The target is the three component ABC system middle component from Mycobacteroides abscessus.

Target sequence: MSTPWGRRNPVVAANFNPALVARLIESSANGYVTAGGAAMPLAFCYLMAPLVLHSPTRQSLPRTTRTHLSTWAKKNRLLQVGLSERTQSLQPFVNEAIRIGIRHSLIKISEGGVVLPKNTRYKDAAHTSSVASMVKAAGFVGRWLAQNTEVSTPFLLLGVRLRADS

Starting binder: MLFEDFKDLDDKDIMFIAFYLFLFHGGDTKKAKEFAKKHLSKHYSSEKLKKLLKSIEKAKEFFEKNQ

This is the structural model for those sequences.
């Protein structure tokens, strides 16, 4: 951190990541439900976050869901280095994003999974921002993960383990 | 509409809403503030709305430093 803003308000920093993750969960739940018709398993919120927030990983995601996760994982072994640690480090932000997202009716839990509340008009973010690229990637990850019949499979394929909440 | 539920919002809620609106509008603080003024002003006290608008600018400052 070489920026003169190193004394930035800790309260602002603590709330920014949960807001970003909440926006991403909204997008991935939309993609998952649209592609699979069922609520997105809660566990997938934790896996989605590092795939989208880590720029090299996000940039390597397939262009279509036709590339199966197992195929992608075999071709991108270097991106999996540190993925489990990044997933674990993001868990507190994902937890908070889920809690406050429910509080403000951004997401809803139905039968153990995440859906969007009714009457929500999902809109894309601005086309050219890095936020827009993360939101679009989150939607893709949601559609992509919907192809898996068992929740454990993506975790096993990527070598990811959650702490305490698994 | 987004965030029209105005039960006991604390400062943490206001900051979350501000940062979420900033992100929802793709980092465009003008659009996020316009949304807040147009849709939330009749549900929020003038003090809470003022905090929200200020927090949207803080989100921009934070985002610009982290690229």
């Amino acid at each position: 951190m070489s920026t003169p803003w190193g004394r930035r308000n800790p309260v602002v920093a603590a709330n920014f990541n949960p807001a970003l993750v909440a926006r991403l969960i909204e997008s991935s739940a939309n993609g998952y439900v649209t592609a699979g018709g069922a609520a997105m398993p809660l566990a997938f919120c934790y896996l989605m976050a590092p795939l989208v927030l880590h720029s090299p990983t996000r940039q390597s995601l397939p262009r279509t869901t036709r590339t199966h996760l197992s195929t992608w994982a075999k071709k991108n072994r270097l991106l999996q280095v540190g993925l489990s640690e990044r997933t674990q480090s993001l868990q507190p932000f994902v937890n908070e994003a889920i809690r406050i997202g429910i509080r403000h009716s951004l997401i809803k839990i139905s039968e153990g999974g995440v859906v969007l509340p009714k009457n929500t008009r999902y809109k894309d973010a601005a086309h050219t921002s890095s936020v827009a690229s993360m939101v679009k990637a989150a939607g893709f990850v949601g559609r992509w993960l919907a192809q898996n019949t068992e929740v454990s499979t993506p975790f096993l394929l990527l070598g990811v383990r959650l702490r305490a909440d698994s | 509409m987004l965030f029209e539920d105005f039960k006991d919002l604390d400062d943490k809620d206001i900051m979350f809403i501000a940062f979420y609106l900033f992100l929802f509008h793709g980092g465009d603080t003008k659009k996020a503030k316009e949304f807040a003024k147009k849709h939330l002003s009749k549900h929020y006290s003038s003090e809470k709305l003022k905090k929200l608008l200020k927090s949207i600018e803080k989100a921009k400052e934070f985002f610009e430093k982290n690229q």

All structures and binding outcomes here are computed predictions, and none has been measured.

## Variant 1

Problem: Do F6I, D11E and Q67E together make the starting design a weaker predicted binder?

Solution: Not weaker; stronger, in fact. In the binder's opening loop, I6 rests against target R103 and H104, where F6 had no stable contact. Terminal E67 hydrogen-bonds to target S130, which Q67 only grazed, while position 11 stays uninvolved. Either new contact may help, but the binder also repositions, and no change is tested alone. This variant becomes the incumbent, the best design so far.

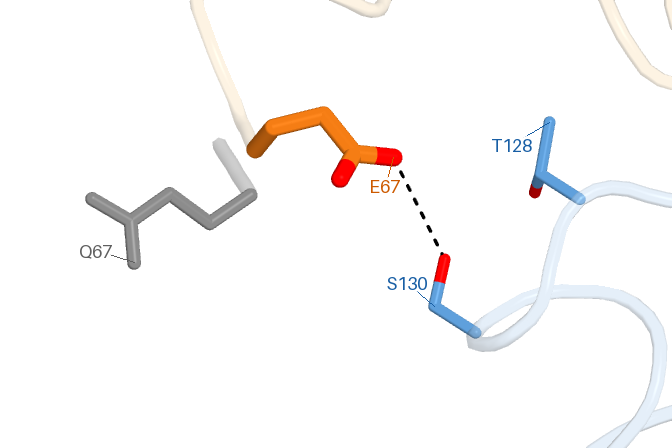
Q67E beside target T128 and S130, with the old side chain gray, the new one orange and target residues blue. Throughout, dashed lines are the polar contacts of just the one model drawn; some don't hold up in repeat predictions, and the text doesn't count them.

## Variant 2

Problem: Indicate whether L23V raises, lowers or preserves predicted binding.

Solution: It roughly preserves it. In the binder's first helix, L23 meets target A19, L20 and V131. With the binder resettled, valine keeps L20 and V131 and trades A19 for target F16 and R23. A smaller branched side chain apparently serves this largely hydrophobic patch. The incumbent stays.

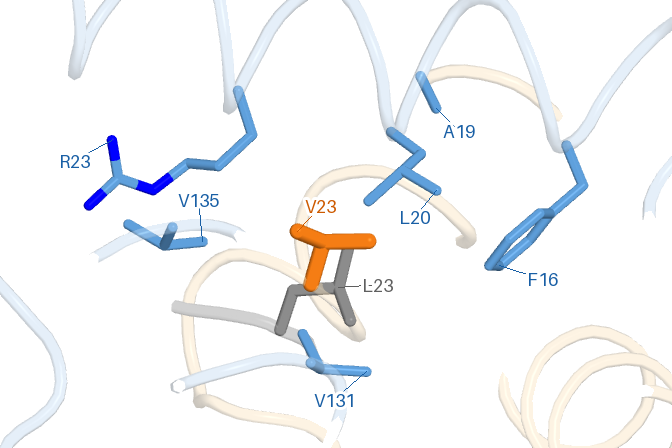
L23V among target F16, A19, L20, R23 and V131.

## Variant 3

Problem: Relative to the incumbent, would L23A be expected to raise or lower binding?

Solution: Lower it, most likely. Alanine gives up target A19, L20 and V131 and touches only target R23 as the binder moves. A lone methyl group is probably too small to cover the patch.

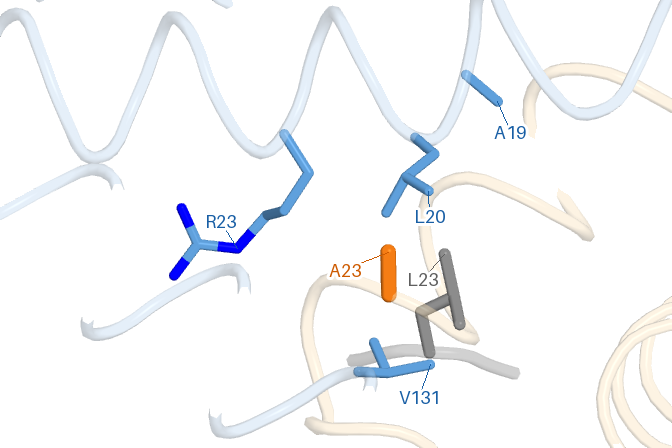
L23A near target A19, L20, R23 and V131.

## Variant 4

Problem: Is the variant with I6F, L9I and D13N predicted to bind more tightly than the incumbent?

Solution: No, far less tightly, and it cannot be placed reliably on the target. In the incumbent, all three positions face target R103 and H104, L9 only marginally. D13, in the first helix, forms a salt bridge with R103 and a hydrogen bond with H104. Neutral asparagine cannot form that bridge, a plausible cause, though the other changes may contribute.

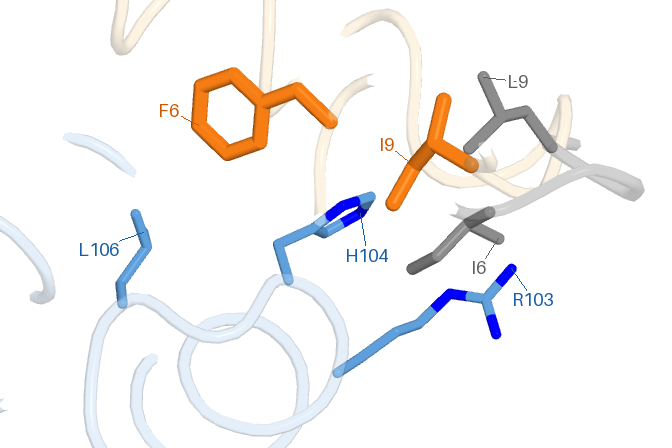
I6F and L9I, overlaid on the earlier pose, near target R103, H104 and L106.

## Variant 5

Problem: Up, down or flat: predicted binding after L23I?

Solution: Essentially flat. Isoleucine retains leucine's contacts with target A19, L20 and V131 and adds target R23. The patch seems indifferent to where the side chain branches. The incumbent keeps L23.

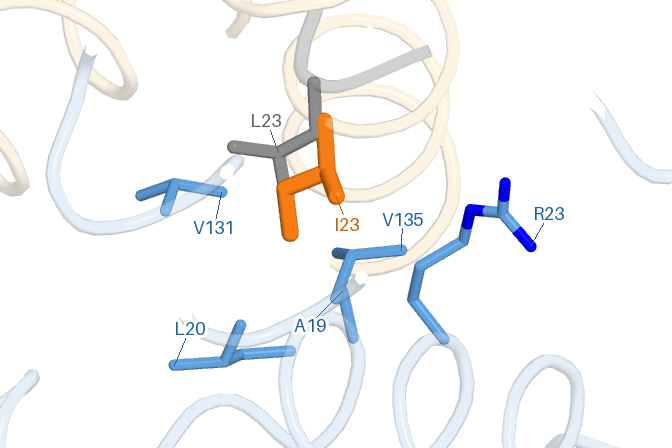
L23I among target A19, L20, R23 and V131.

## Variant 6

Problem: Might you tell me whether D13A, L23F and F35L weaken predicted binding?

Solution: Yes, greatly, and no trustworthy bound arrangement emerges. Alanine removes the charge that paired with target R103, and phenylalanine may crowd the patch around target L20 and V131. F35, in the binder's second helix, had no stable target contact to lose. Which change does the damage is unresolved.

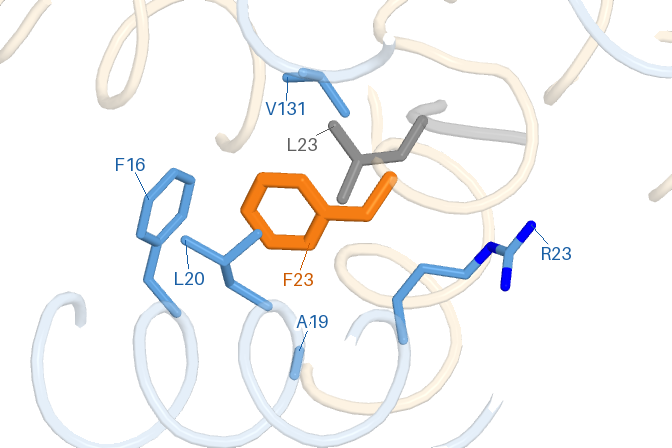
L23F near target F16, A19, L20, R23 and V131.

## Variant 7

Problem: Indicate whether F24R raises, lowers or preserves predicted binding.

Solution: It raises it. In the first helix, F24 touched only target R121. Arginine forms salt bridges with target E26 and D124, lies against target R23 and Y122, and makes a backbone-to-backbone hydrogen bond with target A125. Binder F35 now reaches Y122 too. Pairing with two acidic residues probably outweighs the nearby positive charge of R23. This variant is the new incumbent.

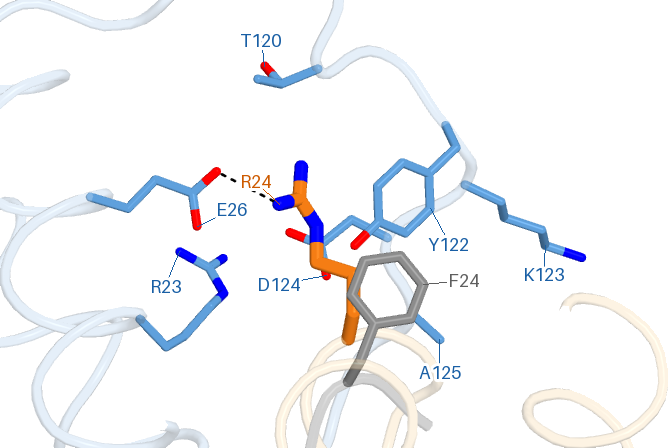
F24R with target R23, E26, Y122, D124 and A125.

## Variant 8

Problem: Against the new incumbent, would L9V, D13E and Y20F be expected to raise or lower binding?

Solution: Lower it, most likely. V9 loses leucine's faint contact with target R103 and H104. E13 keeps aspartate's salt bridge and hydrogen bond and adds a bridge to target R99. In the first helix, F20 still lies against target R23, E26 and L106 but lacks the hydroxyl that bonded to E26. The binder shifts, and the extra bridge evidently fails to offset the losses.

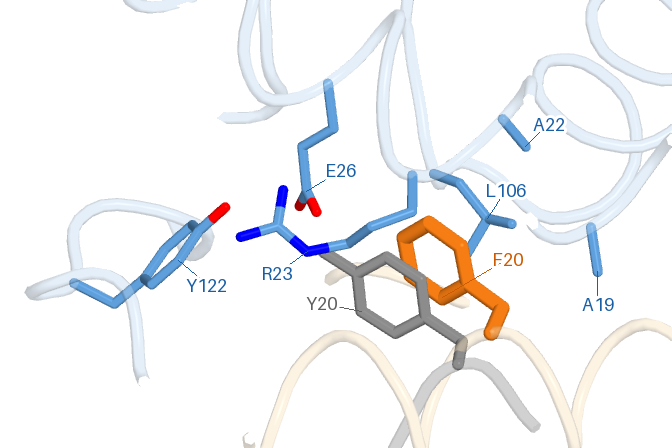
Y20F near target A22, R23, E26 and L106.

## Variant 9

Problem: Is the variant with K12R, D13E and Y20F predicted to bind more tightly?

Solution: No, less tightly. In the first helix, R12 exchanges lysine's salt bridge with target E96 for a hydrogen bond to target N15. E13 holds on to target R103 and H104, but F20 again cannot hydrogen-bond to target E26. The binder moves, and its L2 and F3 leave target L106. Any of these losses could matter.

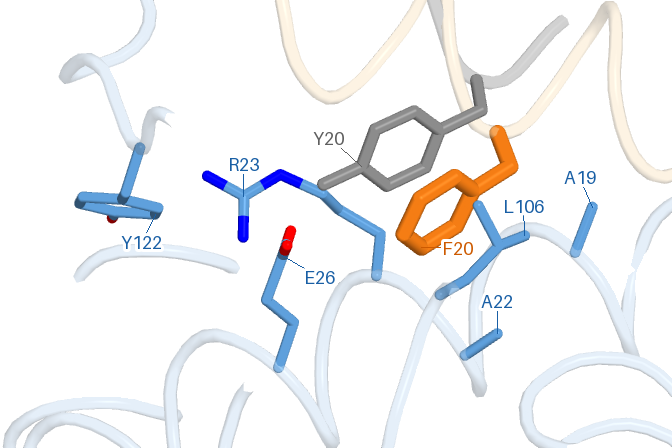
Y20F beside target A22, R23, E26 and L106.

## Variant 10

Problem: Up, down or flat: predicted binding after D13E, F35Y and H43K?

Solution: Down. E13 retains the bonds to target R103 and H104. In the second helix, Y35 loses phenylalanine's contact with target Y122, and position 43 stays clear of the target. Binder R24 also loses its bonds to target D124 and A125, so a looser hold on that loop may contribute.

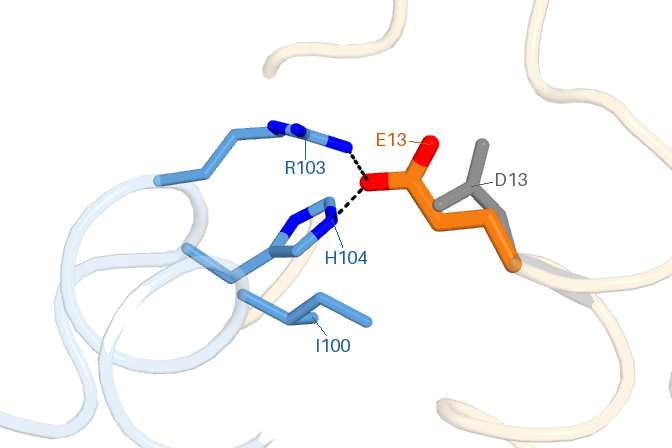
D13E near target I100, R103 and H104, with the old binder overlaid on the new pose.

## Variant 11

Problem: I was wondering whether Y20Q makes this a weaker binder in the prediction.

Solution: Yes, a weaker one. Glutamine keeps target L106 and hydrogen-bonds to the backbone of target A19, but loses tyrosine's contacts with target R23 and E26. Polarity alone seems a poor substitute for a broad ring whose hydroxyl reaches E26.

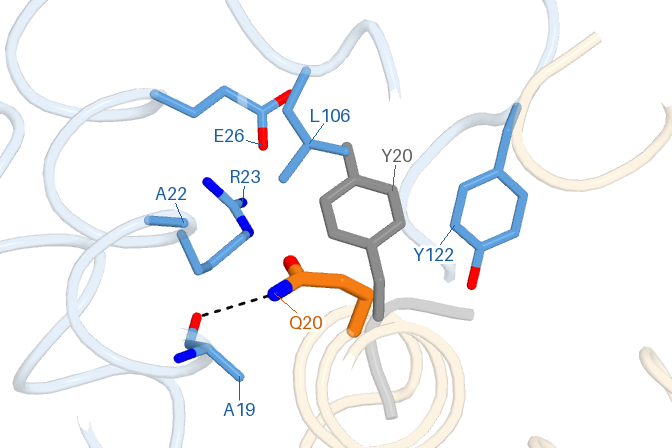
Y20Q near target A19, R23, E26 and L106.

## Variant 12

Problem: Indicate whether Y20F alone raises, lowers or preserves predicted binding.

Solution: It lowers it. The ring still meets target R23 and L106 and adds target A22, but the hydrogen bond to target E26 disappears and the binder shifts. Since only the hydroxyl is removed, that bond probably matters, as the glutamine result also suggests.

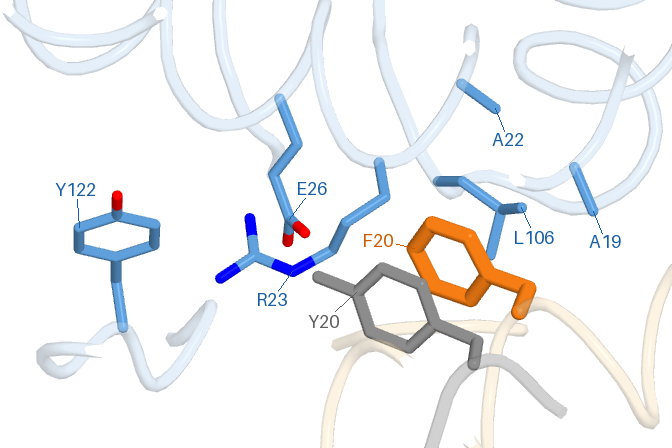
Y20F among target A22, R23, E26 and L106.

## Variant 13

Problem: Relative to the incumbent, would D13E alone be expected to raise or lower binding?

Solution: Lower it, and sharply. Glutamate keeps the salt bridge with target R103 but loses target H104, as do binder I6 and F16. The earlier E13 variants also fell despite keeping the H104 hydrogen bond, so the extra length may simply fit poorly here. The contacts do not fully explain why the change costs more on its own.

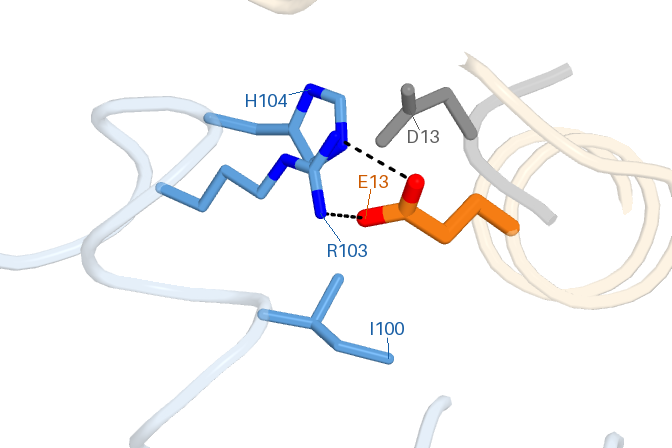
D13E beside target I100, R103 and H104.

## Variant 14

Problem: Is the variant with I6Q, I17N and H25V predicted to bind more tightly?

Solution: No, far less tightly. Both isoleucines, I6 in the opening loop and I17 in the first helix, leaned on target H104. Their polar replacements only brush it, and Q6 leaves target R103. Further along the helix, V25 grazes target A125, much as histidine did. Lost hydrophobic cover around H104 is a likely cause, though no single change is isolated.

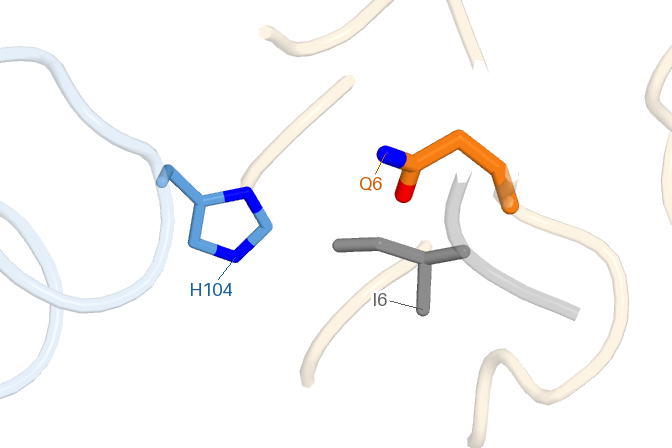
I6Q beside target H104, with the old binder overlaid on the new pose.

## Variant 15

Problem: Up, down or flat: predicted binding after H43K alone?

Solution: About flat. Neither histidine nor lysine makes lasting contact with the target from this second-helix position, which probably explains the tolerance. The incumbent stays.

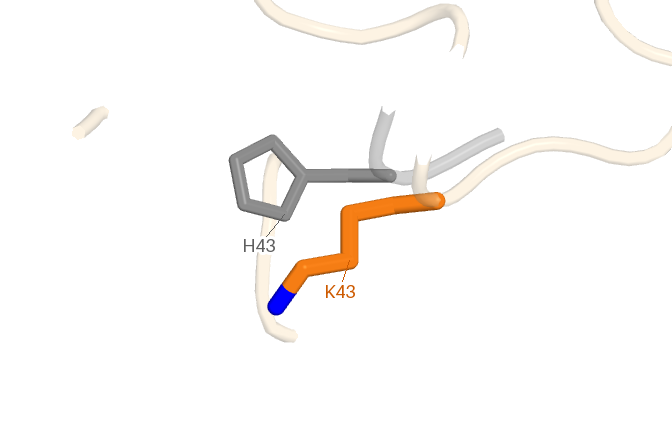
H43K, with no target residue close enough to be drawn.

## Variant 16

Problem: Could you tell me whether L2D makes this a weaker predicted binder?

Solution: Yes, much weaker. In the incumbent's opening loop, L2 sits against target L106 and T120. Aspartate holds neither, the binder moves, and neighbouring F3 loses target H104 and L106. A charged side chain probably suits this hydrophobic contact poorly and unsettles the loop.

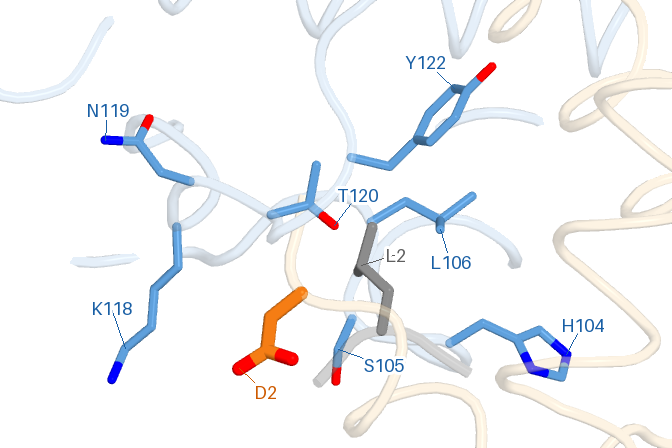
L2D near target H104, L106 and T120.

## What the target wants

The best design is variant 7, which carries F6I, D11E, Q67E and F24R and is predicted to bind far better than the start.

Final binder: MLFEDIKDLDEKDIMFIAFYLFLRHGGDTKKAKEFAKKHLSKHYSSEKLKKLLKSIEKAKEFFEKNE

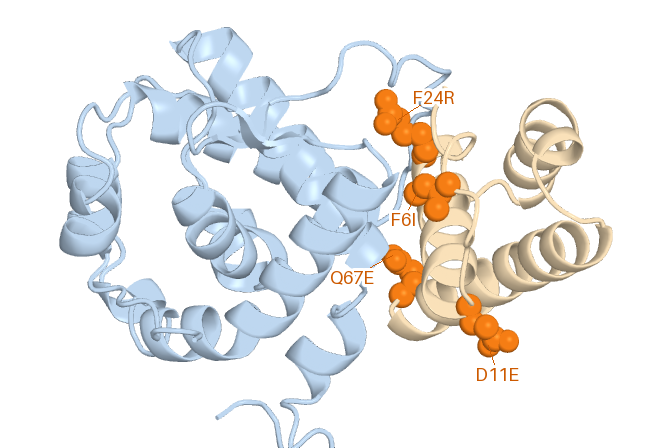
The final complex, with the target pale blue, the binder pale orange and side chains that differ from the start as orange spheres.

The predictions favor hydrophobic side chains around target H104 and L106, supplied by binder L2, F3, I6, F16 and I17, although F3 and F16 are never varied. Beside them, binder position 13 is best as aspartate, pairing with target R103 and H104. Target E26 is best met by tyrosine at binder position 20 and arginine at 24, the latter also reaching target D124. Binder position 23 suits leucine, isoleucine or valine against target L20 and V131. Binder K12 and E67 add polar links to target E96 and S130, of untested individual value.

The predictions argue against aspartate at binder position 2, glutamate at 13, phenylalanine or glutamine at 20, and alanine at 23. Neutral residues at 13 and polar ones at 6 and 17 also look risky, though they appear only alongside other changes.